Researcher: The target is a LysM domain-containing protein from Actinomycetes.

Target sequence: MSIHMQQPQPYDLVGDRIQIAGIAGGAFEANFDYRLHEGHDEVTGYFMAGDGSGGHSQFQIIVDVSNAGFLLDRIFVEVFHTSPKDGAELDKVVVPIILGTKIVPDYHTYIEHTVAQGETLWSIATQYYGSGNLYHRLVAANPTTLTNPNVIRPGDIVKVPQA

Starting minibinder: LSEKNKQVLDLGFLLLKLYYNKDGNRVVEIEEVENGVPRVIEVIISKDPEVLKESFKEFVEKHGLDEKYHKHFVHFLYKVFGQ

Predicted structure:
């Protein structure tokens, strides 16, 4: 195993300063690459581990993503090394994590509201946001269930993102 | 905070839904998401915060999750119920 990831672990909830740590070796010139991404942006870099042949060593780096343009809070941490021959990405480890930061501050949490008799999206927005004018946030957060905002019924489930 | 307006932590593969039931007990519903389909796999009910914490620890161990999930769940539990 060329790369043994100790941090992060799958679905860890982390802040903007992400520790990537473990034991690695067997890479050309002892060079490893990392890539943090979610499809809209990425943060890349490198670290050294091992001796450039069969030797392994510990690595620990801190990646600051506070200035990244991530749109989703579930991001993938990838660690790999690169073939000097053809540029292939080798022995890749992919770890999903949850980034609980200001980039997408309300993505992780929401209120699951059950519609009561007589409620409208306007009244629900008034209840949670203080203004019925904000009902468009409810429509945006419920694209498959609120395609027609005038058709909500008692018992319907509405996801209410945090204000 | 009730069964009609649950607080949800969405981790992708798990949903934690927290609320008070009619008897004033704290409820944690845990749903596993597989292929985009949620299924309730655990329901924890107690008035005692320490019972909830211990039940989370048992849940994490039972499902082979990293011990860090227990800490994250406890923080969310306090955020929601400790206001």
């Amino acid at each position: 195993m060329s790369i043994h990831m100790q941090q992060p672990q799958p679905y860890d909830l982390v802040g903007d300063r992400i520790q990537i740590a473990g034991i690695a070796g067997g890479a050309f010139e002892a060079n490893f690459d990392y890539r943090l991404h979610e499809g809209h942006d990425e943060v890349t870099g490198y670290f050294m581990a091992g001796d450039g042949s069969g030797g392994h060593s510990q690595f620990q780096i801190i990646v600051d993503v506070s200035n990244a343009g991530f749109l989703l809070d579930r991001i993938f941490v990838e660690v790999f090394h690169t073939s000097p021959k053809d540029g292939a990405e080798l022995d890749k480890v992919v770890v999903p994590i949850i980034l609980g930061t200001k980039i997408v501050p309300d993505y992780h949490t929401y209120i699951e509201h059950t519609v009561a008799q007589g409620e409208t999206l306007w009244s629900i927005a008034t209840q949670y946001y203080g203004s019925g004018n904000l009902y468009h946030r409810l429509v945006a957060a419920n694209p498959t269930t609120l395609t027609n905002p005038n058709v909500i019924r008692p018992g319907d489930i509405v996801k209410v993102p945090q204000a | 905070l009730s069964e009609k307006n649950k607080q949800v932590l969405d981790l992708g593969f798990l949903l934690l839904k927290l609320y008070y039931n009619k008897d004033g007990n704290r409820v944690v519903e845990i749903e596993e998401v597989e292929n985009g389909v949620p299924r309730v796999i655990e329901v924890i009910i107690s008035k005692d915060p320490e019972v909830l914490k211990e039940s989370f620890k048992e849940f994490v161990e039972k499902h082979g999750l990293d011990e860090k999930y227990h800490k994250h769940f406890v923080h969310f539990l306090y955020k929601v119920f400790g206001q």

Modeller: All structures and binding effects here are computed rather than measured, and may be mistaken.

Researcher: How does the binder substitution L15->F stack up against the starting design?

Modeller: Roughly level in predicted binding. Leucine and phenylalanine both only graze target Y110, so the aromatic ring seems to add little. The starting design remains the current lead.

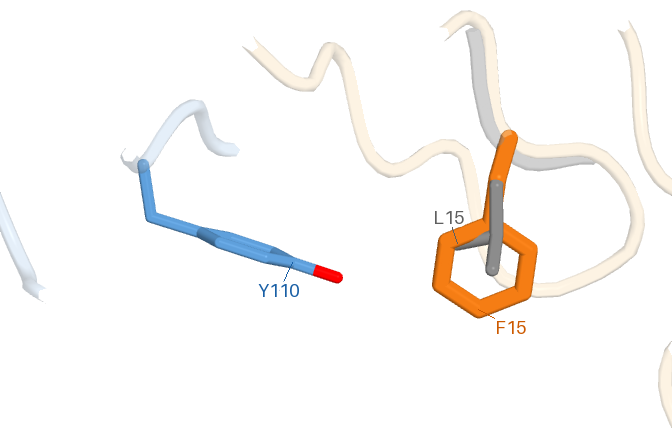
L15->F beside target Y110, with the old side chain gray, the new one orange and target residues blue. The close-ups each come from a single predicted structure, whose polar contacts are dashed; some don't hold up in repeat predictions, and the text doesn't count them.

Researcher: Could K6->P boost affinity?

Modeller: Yes, it is predicted to, and this becomes the current lead. This loop position keeps its backbone hydrogen bond with target E112, and proline also rests against that residue. Binder Q7 gains contact with target I111, while binder K4 trades packing for further hydrogen bonding with target T114. Proline restricts the backbone, which may hold the loop in shape to pair with the target strand.

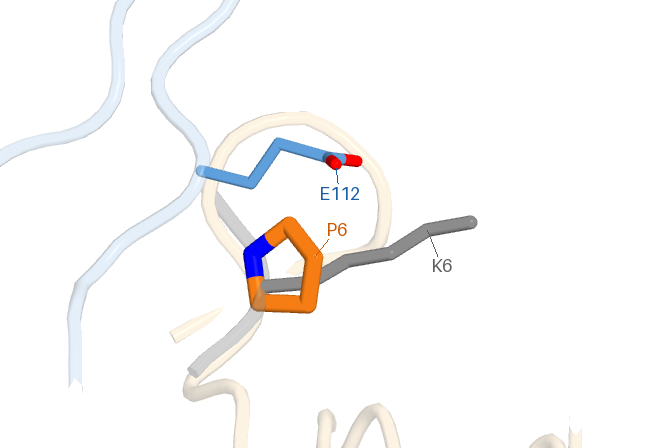
K6->P beside target E112.

Researcher: Does binding go down after D10->Y/K17->D/K79->S?

Modeller: Yes, a large drop is predicted, with no reliable bound arrangement. In the current lead, binder D10 lies against target H108 and Y110, and binder K17 forms a salt bridge with target E112. Aspartate at 17 could turn that attraction into repulsion, though its effect cannot be separated from the others.

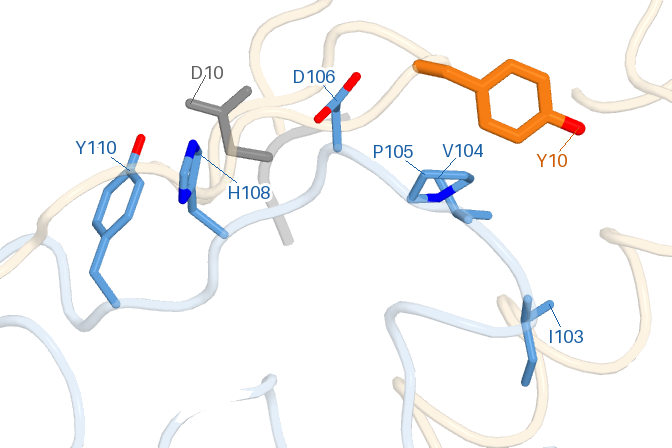
D10->Y overlaid on the earlier pose, near target D106, H108 and Y110.

Researcher: How does L11->I/K71->S/K79->R compare with the current lead?

Modeller: Far behind in modelled binding. Isoleucine in the loop adds target Y107 to its contact with V104, and arginine, like the lysine before it, hardly reaches target L13. Serine at 71, in the second helix, loses a salt bridge with target D73 and packing against I103. That loss is a plausible cause, though binder H72 also shifts its contacts.

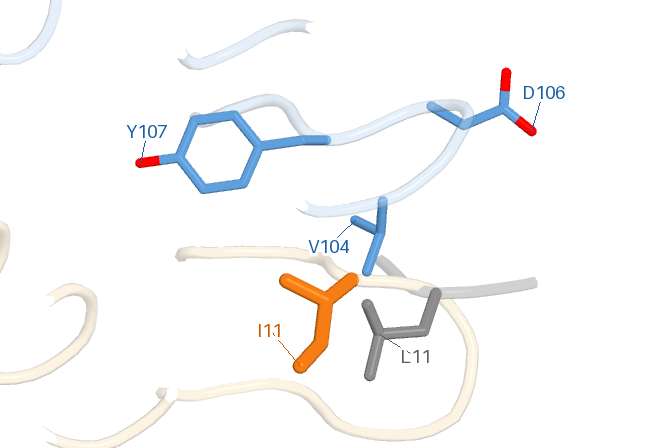
L11->I with target V104, D106 and Y107.

Researcher: Could K68->Y/K71->Q/K79->L strengthen binding?

Modeller: No, it is expected to weaken it greatly, and the binder cannot be placed with confidence. The second helix loses positive charge, including the lysine paired with target D73. Neutral glutamine cannot replace that salt bridge, which may be part of the cost.

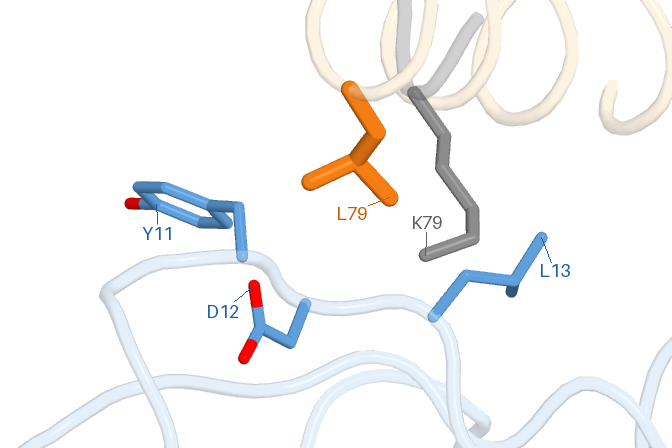
K79->L with target Y11, D12 and L13.

Researcher: Does binding fall with D10->N/H75->T?

Modeller: Yes, steeply in the prediction, and no dependable complex emerges. Binder D10 pairs its backbone with target H108, and binder H75 leans on target I98. Asparagine removes a charge from the first strand, while threonine is shorter than histidine and less suited to a helix. Either could matter.

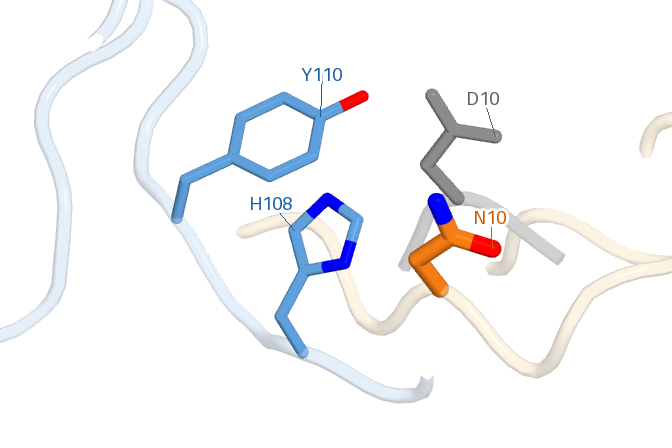
D10->N with target H108 and Y110.

Researcher: Where does K71->R/Y78->P stand against the current lead?

Modeller: Far behind in predicted binding, without a trustworthy pose. Arginine retains the charge that suits target D73, and binder Y78 only brushes target P10 and Y11. The likelier problem is proline, which lacks a backbone hydrogen bond donor and could distort the second helix.

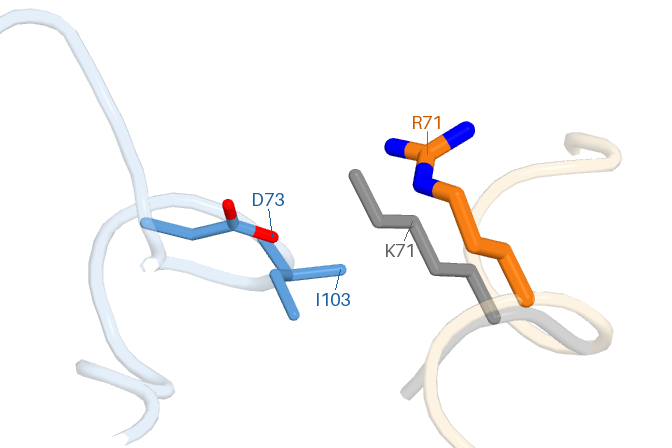
K71->R overlaid on the earlier pose, with target D73 and I103.

Researcher: Might N5->W/L9->W raise affinity?

Modeller: No, computed affinity falls sharply, and the binder's placement is uncertain. In the current lead, loop residue N5 hydrogen bonds to target Y128, and strand residue L9 sits against target Y107. Tryptophan may be too bulky at one or both sites.

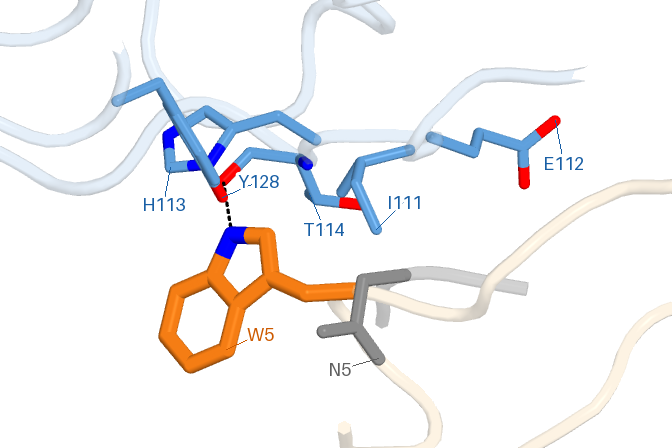
N5->W with target I111 through T114 and Y128.

Researcher: Does binding go down after H72->L/H75->Y?

Modeller: No, it is predicted to rise greatly, and both substitutions enter the current lead. Leucine gives up histidine's hydrogen bond to the backbone of target G100, but keeps the packing against target G100, I103, V104 and Y107 and adds L13. One helical turn along, tyrosine keeps target I98 and also reaches I103. This largely nonpolar patch probably favors fuller hydrophobic coverage, though neither substitution can be credited alone.

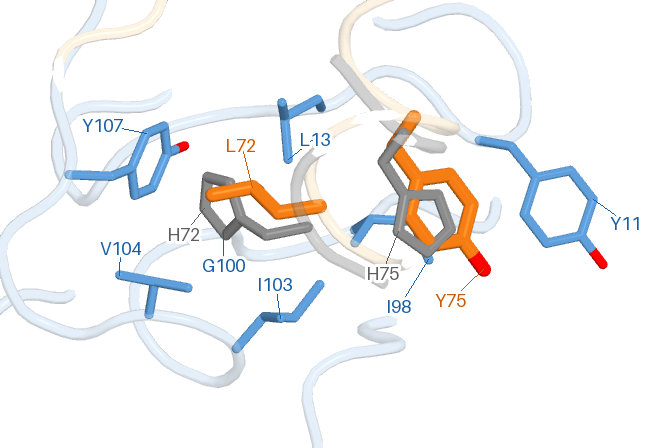
H72->L/H75->Y with target L13, I98, G100, I103, V104 and Y107.

Researcher: How does L15->K/E29->K/S55->D stack up?

Modeller: Ahead in predicted binding, so it becomes the current lead. The substituted residues' contacts don't explain why: positions 29 and 55 have no steady contact with the target, and binder K15 sits near the like charge of target K159. The gain may be indirect, since binder D10 now hydrogen bonds to target Y110, and binder K79 to the backbone of target P10.

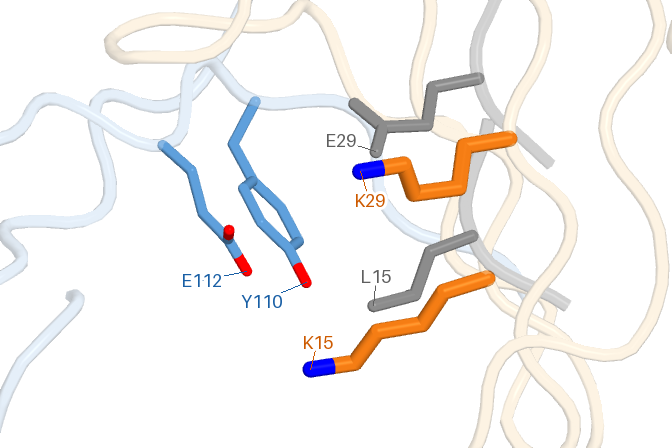
L15->K/E29->K, with target Y110 and E112.

Researcher: Could N5->H boost binding?

Modeller: No, it is expected to reduce it. Asparagine barely meets the target in the current lead, whereas histidine lies against target H113 and T114 and hydrogen bonds to the latter's backbone. Elsewhere, however, binder Y75 loses a hydrogen bond to target D73, and binder K68 and L72 lose packing with target I103 and G100, respectively. A closer loop may come at the helix's expense.

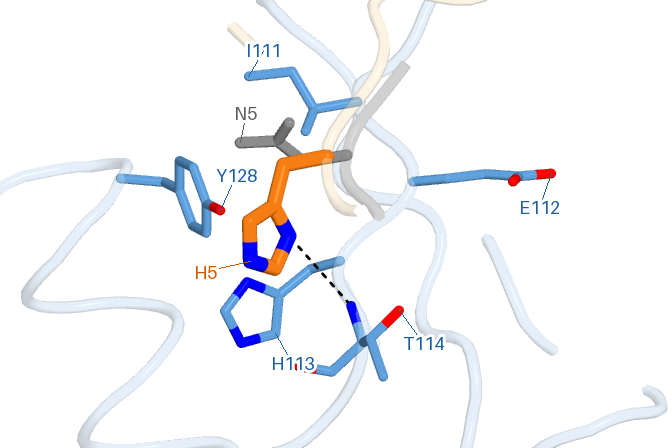
N5->H with target H113, T114 and Y128.

Researcher: Is binding lower after K17->R/L72->K?

Modeller: Yes, much lower in the prediction. Arginine preserves the second strand's salt bridge with target E112. Lysine at 72 hydrogen bonds to the backbone of target I103, but loses target L13, G100 and Y107. Putting a charge on that nonpolar patch is the more probable cause.

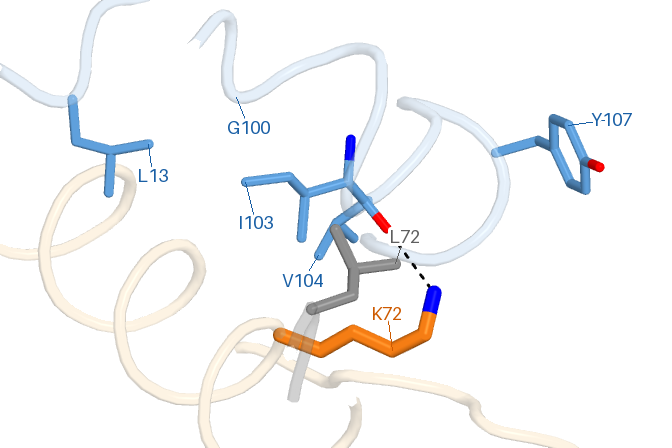
L72->K with target L13, G100, I103, V104 and Y107.

Researcher: How does V8->E/D10->E/K68->R fare against the current lead?

Modeller: Far behind in modelled binding, with no convincing bound structure. In the current lead, V8 and D10 pair their backbones with target Y110 and H108, while binder K68 rests on target I103 and V104. The valine also touches target E112, so glutamate there might be repelled, but this candidate does not isolate that effect.

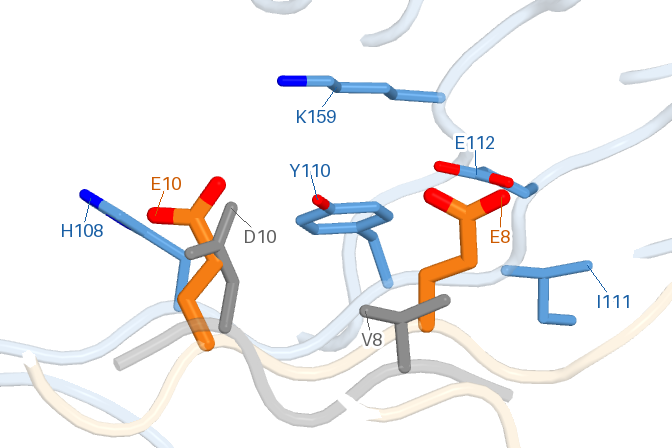
V8->E/D10->E overlaid on the earlier pose, with target H108, Y110 and E112.

Researcher: Could K79->N improve affinity?

Modeller: No, predicted affinity declines. In the current lead, this helix lysine forms a salt bridge with target D12, lies along target Y11 and D12, and hydrogen bonds to the backbone of target P10. Asparagine contacts target L13 instead, and binder Y75 loses its hold on target D73. Lysine's reach and charge both appear useful against this loop.

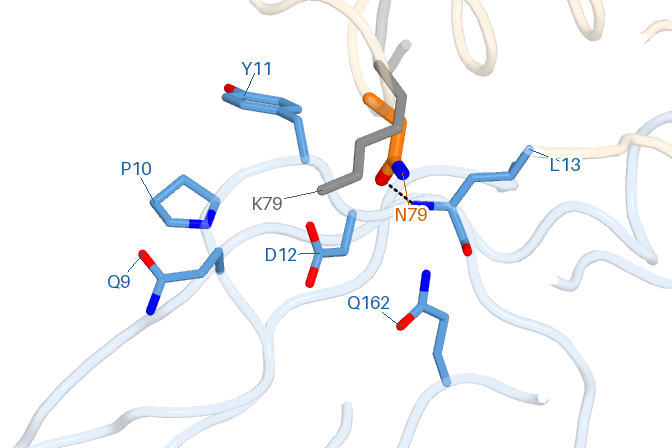
K79->N with target P10, Y11, D12 and L13.

Researcher: Does binding drop with K4->H/P6->I/V8->I?

Modeller: Yes, the computed drop is large. Backbone pairing with target T114, E112 and Y110 survives, but position 6 stops packing against target E112, and binder D10 loses its hydrogen bond and packing with target Y110. Losing proline's rigidity may contribute, although the contacts only partly explain so large a change.

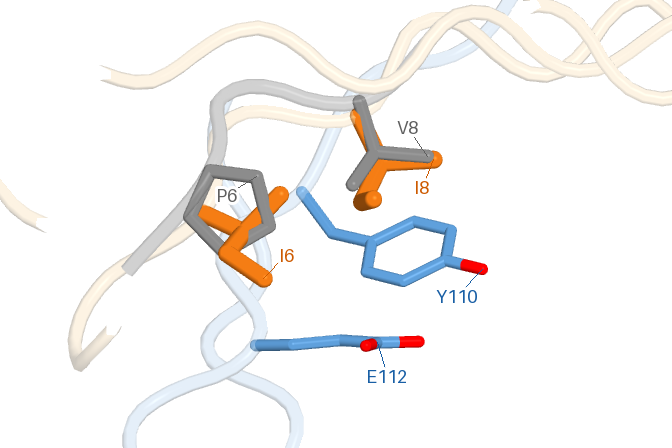
P6->I/V8->I with target Y110 and E112.

Researcher: How does P6->H/F76->L/K79->Q compare?

Modeller: Far behind the current lead in predicted binding. Histidine keeps the backbone bond with target E112 but loses proline's packing. The smaller leucine at 76 retains target L13 but not T109. Glutamine hydrogen bonds to the backbone of target L13 and forfeits the salt bridge with target D12. Each loss could contribute.

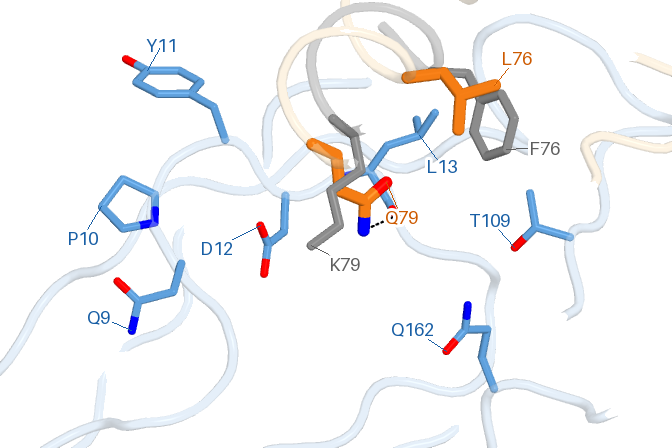
F76->L/K79->Q with target D12, L13 and T109.

Researcher: Which candidate is best overall?

Modeller: The one carrying K6->P/L15->K/E29->K/S55->D/H72->L/H75->Y. It is predicted to bind far better than the starting design, with a confidently modelled interface.

Final sequence: LSEKNPQVLDLGFLKLKLYYNKDGNRVVKIEEVENGVPRVIEVIISKDPEVLKEDFKEFVEKHGLDEKYHKLFVYFLYKVFGQ

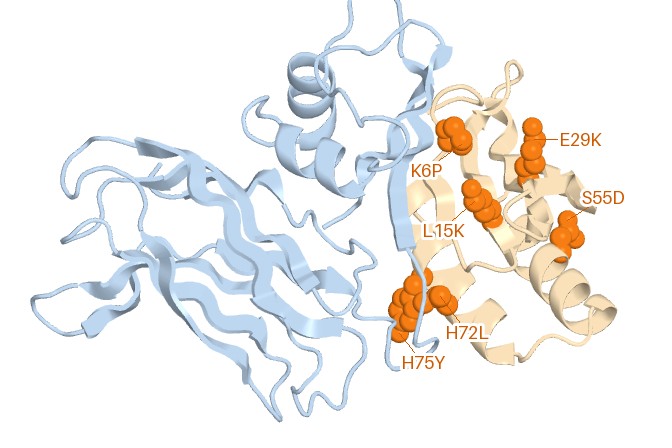
The final complex, with the target pale blue, the binder pale orange and side chains that differ from the start as orange spheres.

Researcher: What does this target want from a binder?

Modeller: The predictions favor a loop and strand whose backbone, at binder positions 4, 6, 8 and 10, pairs with target T114, E112, Y110 and H108. Proline suits position 6. Valine at 8 and aspartate at 10 seem worth keeping, although they change only alongside other substitutions. A positive side chain at 17 complements target E112.

They also favor a helix covering the target's nonpolar patch around L13, I98, I103, V104 and Y107, with binder leucine at 72 and aromatic residues at 75 and 76. At its edges, binder lysines 71 and 79 pair with target D73 and D12.

The predictions argue against histidine at 5 and asparagine at 79. Less directly, from combined substitutions, they discourage lysine at 72, acidic residues at 8 or 17, tryptophans at 5 and 9, a neutral residue at 71 and proline within the helix. A new local contact appears unhelpful when it costs established ones elsewhere.